# Reading the interface of a minibinder against a DUF736 protein

The target is a DUF736 domain-containing protein from Alphaproteobacteria: MSAIGYVTHNEERGTYKGTLRTLTIATGIELVPNGEKTDERQPDFRIFTDERTEIGAGWHRKGKTSGRPYVSLTFAAPELGPRKLYANLGPAAGQDDPAVFAIIWNPEG

The starting design is an 88-residue minibinder: DIQDLIRFLRRLLRRLAGGLTQQQQRQDQRLETRITFAANMAAEPAMHPQTAIYLTSALRNFVRRRGRTAGLQEALREFERMVRRFLQ

In silico complex, binder last:
């Protein structure tokens, strides 16, 4: 299992909308640009469910080795217990639509 | 070794270079982009299983789009064997 969800980028709004699906979580989600960001520690994206519950955040990163941009994601919800779920957002490997991104689980963050 | 998987795919792209149509160039560039993203994931050893699975999906899509020639289908089968061995 390489992806725990897929989202589609909307260039006009700057959002990514789609689904997060694990063995225990299946929900619609949207990554929304954080208009309130004032420093580097604050996230670049806030993540909401279809019910408008905030469940996570995202940050623009660059790969240390490659220098290529990517988005790191962190999810926190009661269903996850005290642990956070970490993931990376990257091009969806199994199709050609450049607007579609995969949410790729990162076991160690 | 995850670097063996990455090297295999890069070598495949080098073998295919030359005389490409515009459509073939786009497909080859898409795979290269996926490989570059995967190399970033591979910097973290904990990401190696996800990286191998991601690259398998990328190669399957590439073979489907580039054309299911006997050579490309054989390359996919070999890569999948390497991945199974890597994930043991």

The binder's second and third helices lie across the target's strand residues Leu89 to Pro91 and Ile104. Around this patch are the target's N-terminus, its Gly63 to Tyr70 stretch, and loops carrying Asp96 and Asn106. Every structure and every gain, loss or tie described here is computed, not measured. Each variant is compared with the baseline, the best design so far.

## Q50V

The binder's Gln50, in helix 3, rests against the target's Ile104. Swapped into the baseline, Q50V is predicted to impair binding. Valine touches the target's Ser2 instead, and may be too short to fill glutamine's place.

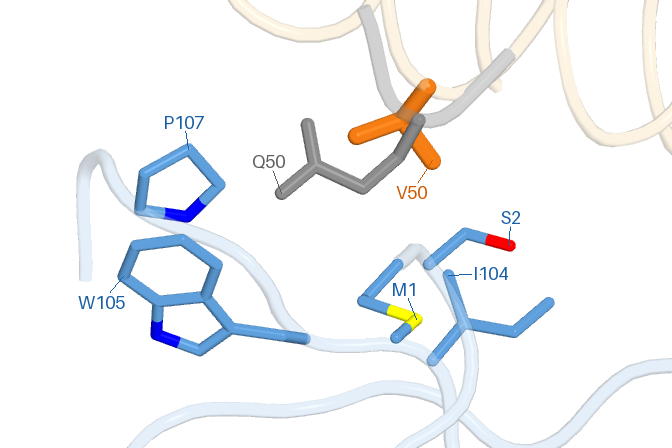
Q50V near the target's Ser2 and Ile104, with the old side chain gray, the new one orange and target residues blue. In every panel, a dashed line is a polar contact in that particular model; the text goes by what most predictions agree on, which may be fewer bonds.

## I53E

The binder's Ile53, in helix 3, contacts the target's Ser2. With I53E, predicted affinity drops sharply. No reliable bound arrangement emerges, so contacts cannot explain the loss, though partly burying a charge could be costly.

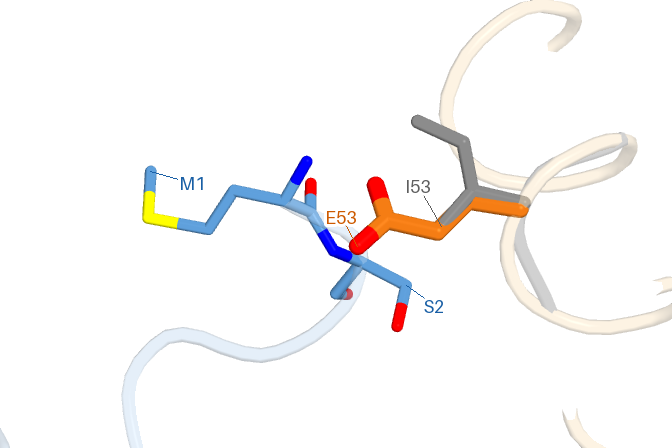
I53E overlaid on the baseline's pose, beside the target's Met1 and Ser2.

## E44Y

Glu44, in a binder loop, hydrogen-bonds to the target's Asn106. With E44Y, modelled binding suffers badly, and the binder cannot be placed with confidence. The bulky ring may fit poorly where the carboxylate makes its bond.

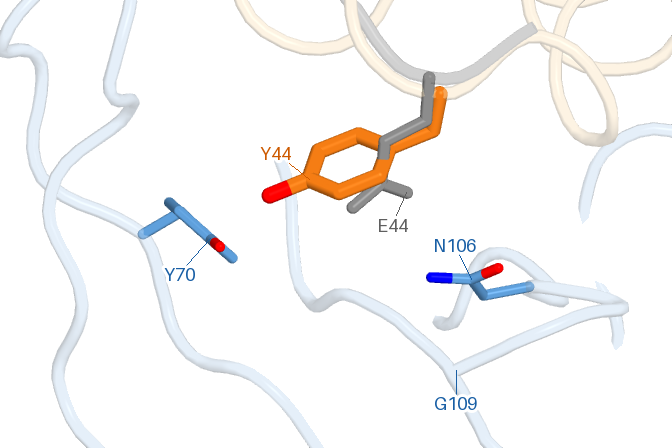
E44Y overlaid on the baseline's pose, with the target's Tyr70, Asn106 and Gly109.

## F37D

The binder's Phe37, in helix 2, covers the target's Leu89, Gly90, Pro91 and Ile104. Were the binder to take on F37D, the expected result would be a large loss of binding. The complex becomes uncertain, plausibly because a small, charged side chain cannot replace a ring on this hydrophobic patch.

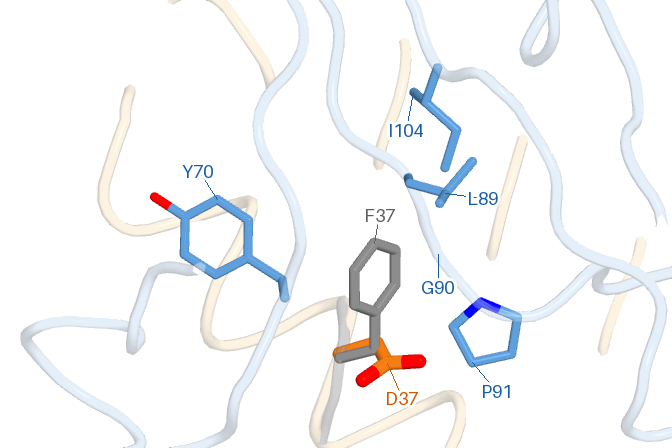
F37D overlaid on the baseline's pose, with the target's Leu89, Pro91 and Ile104.

## T36D

The binder's Thr36, in helix 2, leans on the target's Arg68. The computed verdict on T36D is a gain in affinity. Aspartate keeps that contact, adds a salt bridge to the arginine and touches the target's Ser66, while the binder's Phe37 reaches the target's Tyr70. Charge pairing is the likely benefit, and T36D joins the baseline.

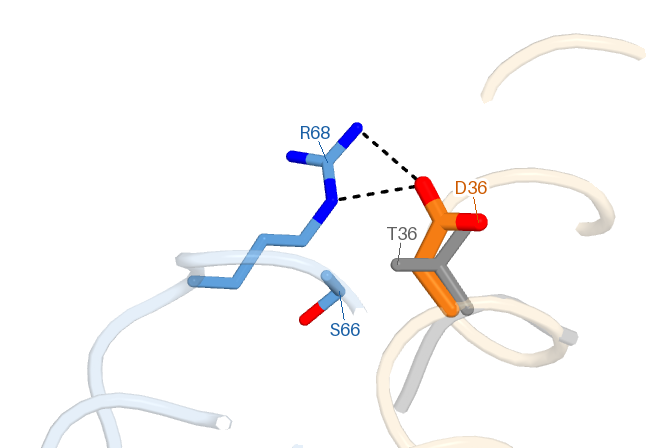
T36D with the target's Ser66 and Arg68.

## I53T

This edit returns to the binder's Ile53, next to the target's Ser2. Placed in the baseline, I53T leaves predicted binding about the same and is not kept. Threonine preserves the contact, suggesting that glutamate's problem is charge or length more than polarity.

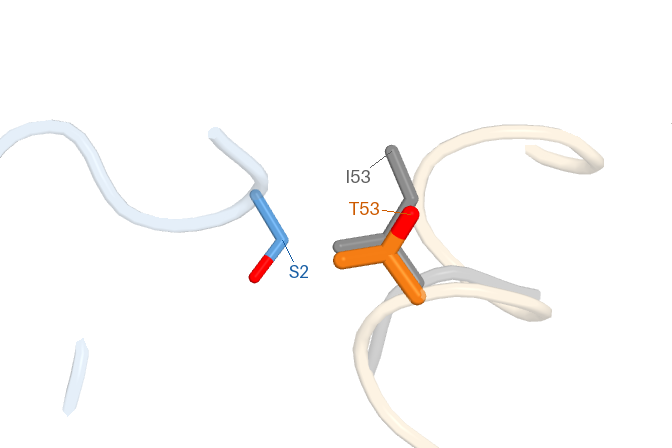
I53T beside the target's Ser2.

## M47V

The binder's Met47, early in helix 3, lies against the target's Trp105 and Asn106. With M47V, affinity is expected to fall steeply. Valine retains only the Asn106 contact. Despite new contacts elsewhere, the binder's Phe37, Glu44 and Gln50 lose the target's Tyr70, Asn106 and Ile104, respectively. A short, branched side chain may unsettle this whole region.

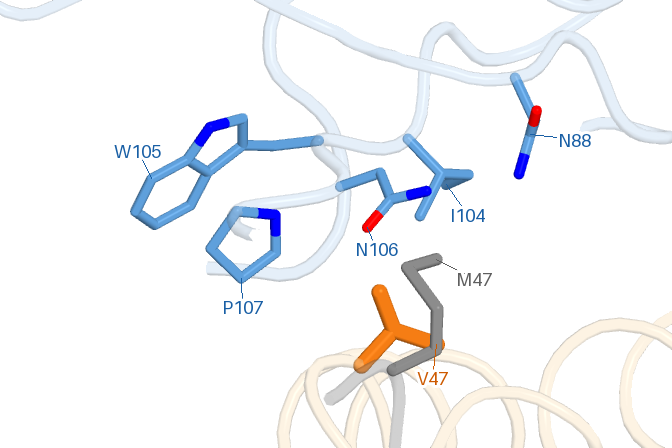
M47V with the target's Ile104, Trp105 and Asn106.

## A39E

The binder's Ala39, in helix 2, touches the target's Thr65. As for A39E, modelled binding is essentially unaffected. Glutamate makes the same contact without finding a charged partner, and alanine stays.

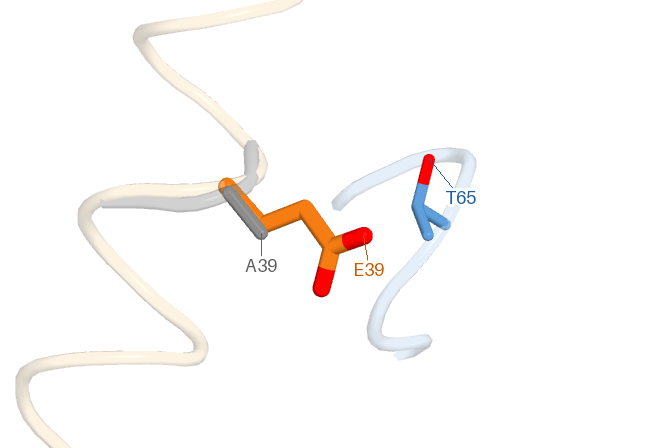
A39E beside the target's Thr65.

## A58V

The binder's Ala58, in helix 3, only grazes the target's Ala93. Adopting A58V would bring a large predicted loss of binding. Valine meets Ala93 more fully, but the binder's Gln27 loses its hydrogen bond to the target's Asp96, and its Asn61 leaves the target's Gln95. The added bulk may push that loop away.

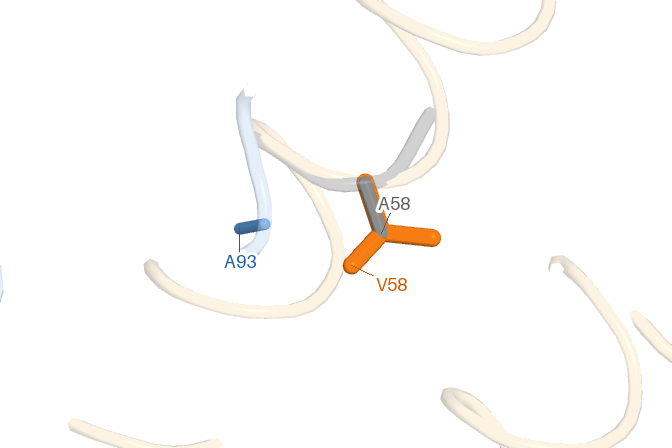
A58V beside the target's Ala93.

## Q50L

Leucine now replaces the binder's Gln50, a neighbor of the target's Ile104. The prediction for Q50L is much weaker affinity. Leucine settles against the target's Pro107 instead. Both hydrophobic replacements lose the Ile104 contact, so glutamine's reach and polar amide probably matter together.

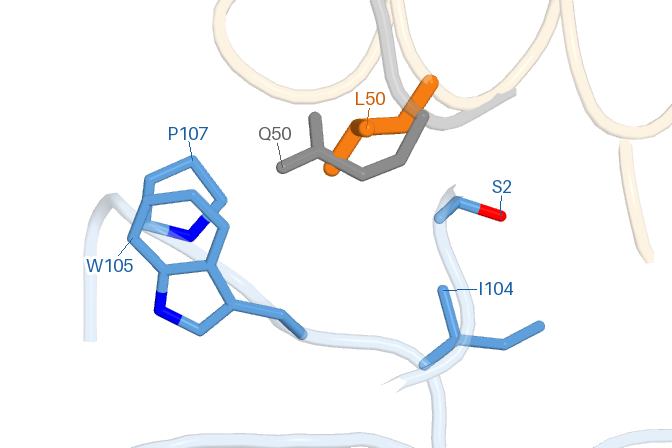
Q50L with the target's Ile104, Trp105 and Pro107.

## R30Q

The binder's Arg30, in helix 2, forms a salt bridge with the target's Asp96. Introduced into the baseline, R30Q does not appreciably alter computed binding. Glutamine still touches Asp96 and hydrogen-bonds to its backbone, perhaps offsetting the lost bridge and a lost bond from the binder's Gln27. Arginine stays.

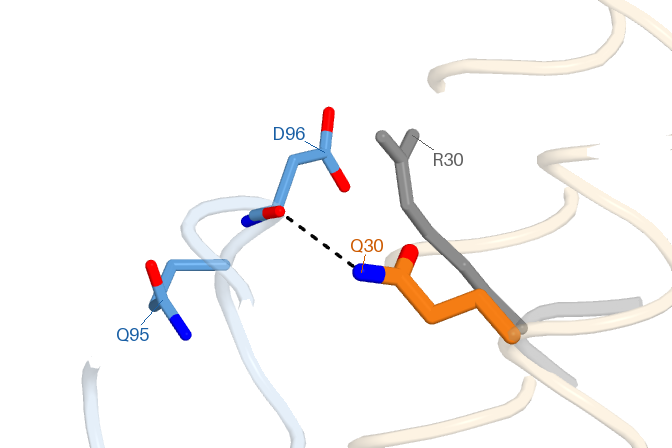
R30Q with the target's Gln95 and Asp96.

## A46N

The binder's Ala46, near the start of helix 3, contacts the target's Glu108. With A46N, affinity is expected to stay put. Asparagine keeps the contact and hydrogen-bonds to the target's Asn106, which may only repay the cost of shedding water. The edit is not carried forward.

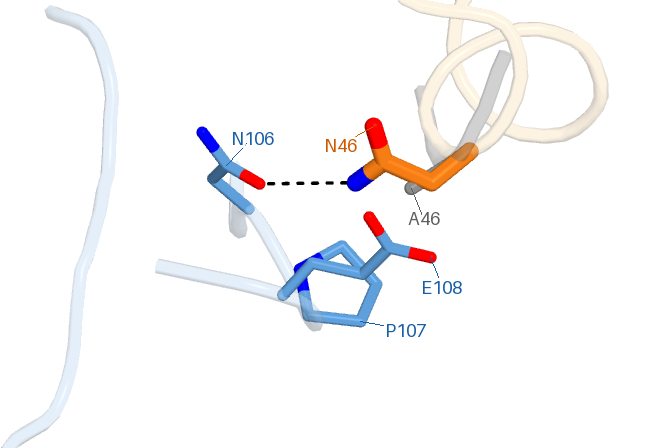
A46N with the target's Asn106 and Glu108.

## A46G

This edit removes the methyl group that the binder's Ala46 presents to the target's Glu108. Under A46G, predicted binding suffers. Glycine scarcely reaches the target's Pro107 and Glu108, and the binder's Glu44 and Phe37 lose the target's Asn106 and Tyr70, respectively. Reduced packing and a more flexible helix could both contribute.

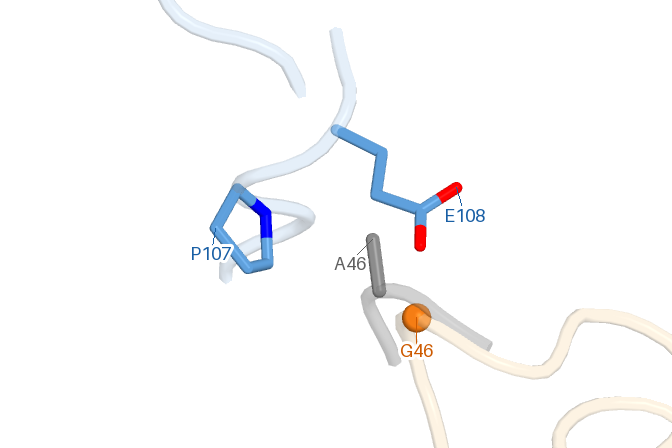
A46G with the target's Pro107 and Glu108.

## R65N

The binder's Arg65, in helix 3, also forms a salt bridge with the target's Asp96. Were the binder to carry R65N, modelled binding would weaken. Asparagine hydrogen-bonds to Asp96, but neither this nor new contacts elsewhere seem to make up for the charge pair.

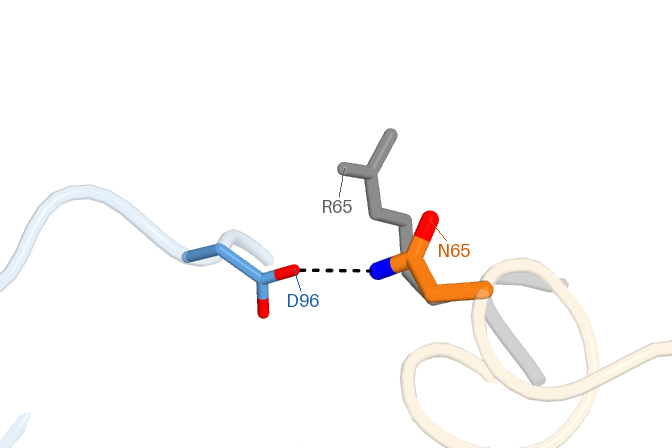
R65N beside the target's Asp96.

## A39Q

Glutamine takes the place of the binder's Ala39, against the target's Thr65. The computed reading of A39Q is no real difference, so the baseline stands. Like glutamate, glutamine simply keeps that contact, suggesting that the extra atoms face solvent.

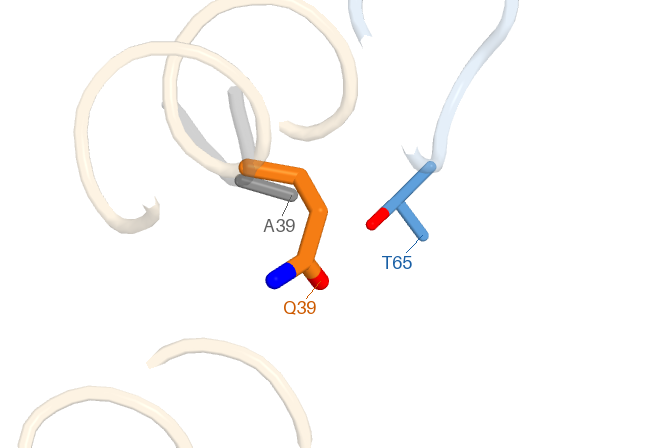
A39Q beside the target's Thr65.

## M41S

The binder's Met41, in helix 2, sits against the target's Ile104. Swapped into the baseline, M41S reduces predicted binding. Serine merely brushes the target's Asn88, and the binder's Gln50 also loses Ile104. New hydrogen bonds to the target's Thr65 and Ser66 apparently cannot replace this hydrophobic cover.

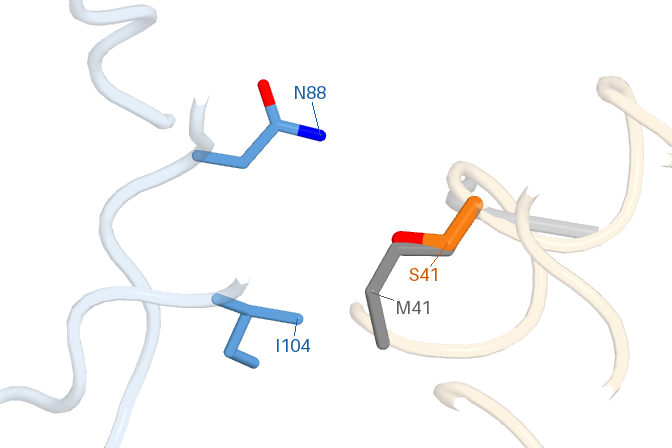
M41S with the target's Asn88 and Ile104.

## S57E

The binder's Ser57, in helix 3, makes only glancing contact with the target's Ala93 and Gly94. With S57E, affinity is predicted to increase. Glutamate reaches the target's N-terminus, resting on Met1 and hydrogen-bonding to the Met1 and Ser2 backbone and the Ser2 side chain. Its length probably brings these partners within range. S57E joins T36D in the baseline.

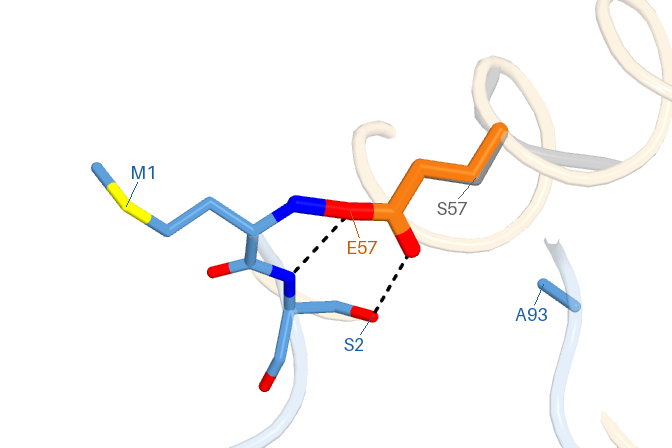
S57E with the target's Met1, Ser2 and Ala93.

## N40D

The binder's Asn40, in helix 2, touches the target's Gly63 and hydrogen-bonds to its Ser66. As for N40D, computed binding improves. Aspartate keeps both interactions and adds hydrogen bonds to the target's backbone at Thr65 and Ser66. Carboxylates readily accept bonds from backbone NH groups, which likely suits this loop. N40D is carried forward.

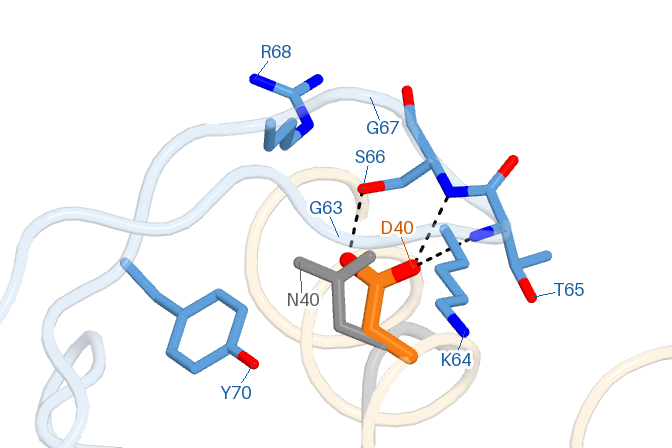
N40D with the target's Gly63, Thr65, Ser66 and Arg68.

## Y54H

The binder's Tyr54, in helix 3, contacts the target's Pro91, Ala93 and Ile104 and hydrogen-bonds to the Pro91 backbone. Taking on Y54H would mean a predicted loss of binding. Histidine keeps only the Ala93 contact, and the binder's Phe37 and Glu57 each lose some of their hold. The smaller ring probably cannot span the same surface.

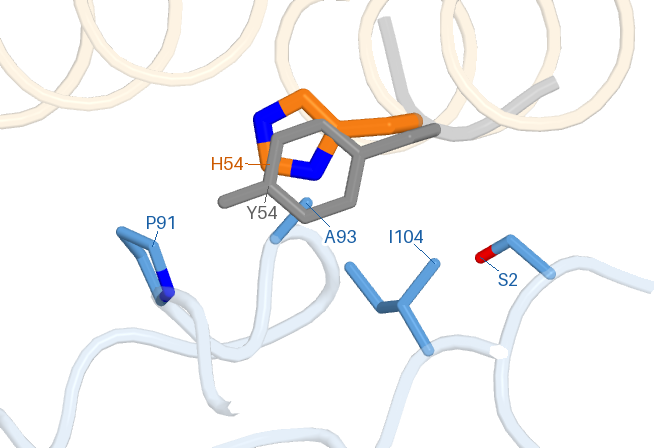
Y54H with the target's Pro91, Ala93 and Ile104.

## T36D/N40D/S57E

The best design overall carries T36D/N40D/S57E: DIQDLIRFLRRLLRRLAGGLTQQQQRQDQRLETRIDFAADMAAEPAMHPQTAIYLTEALRNFVRRRGRTAGLQEALREFERMVRRFLQ

It is predicted to bind far better than the start, with a confidently modelled interface. In this complex the binder's Gln50 also hydrogen-bonds to the backbone of the target's Trp105, something valine and leucine side chains cannot do.

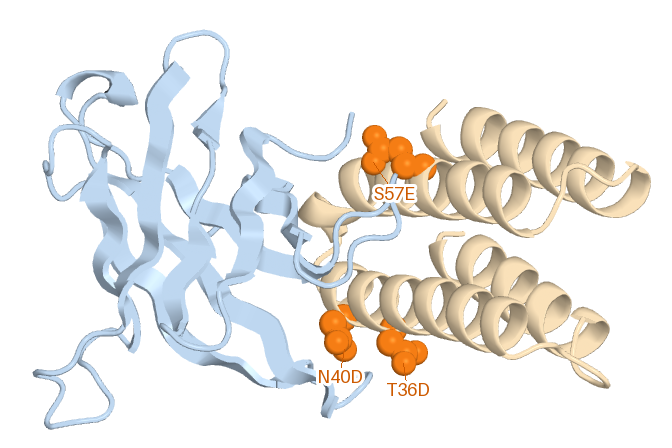
The whole final complex, with the target pale blue, the binder pale orange and the T36D/N40D/S57E side chains as orange spheres.

## What this target wants from a binder

The predictions favor a hydrophobic center ringed by well-placed polar groups. The binder's Phe37, Met41 and Tyr54 cover the target around Pro91 and Ile104, and smaller, more polar replacements do worse. Beside the target's Ile104 to Pro107, the binder does best with a long, flexible Met47 and hydrogen-bonding Glu44 and Gln50.

At the rim, the predictions favor carboxylates with definite partners: the binder's Asp36 for the target's Arg68, its Asp40 for the target's Thr65 and Ser66 backbone, and its Glu57 for the target's N-terminus. Opposite the target's Asp96, a positive charge appears more valuable at binder position 65 than at 30.

Some binder positions accept change without predicted benefit: glutamate or glutamine at 39, asparagine at 46 and threonine at 53. The changes to avoid are acidic residues at 37 or 53, tyrosine at 44, glycine at 46, valine at 47, aliphatic side chains at 50 and extra bulk at 58.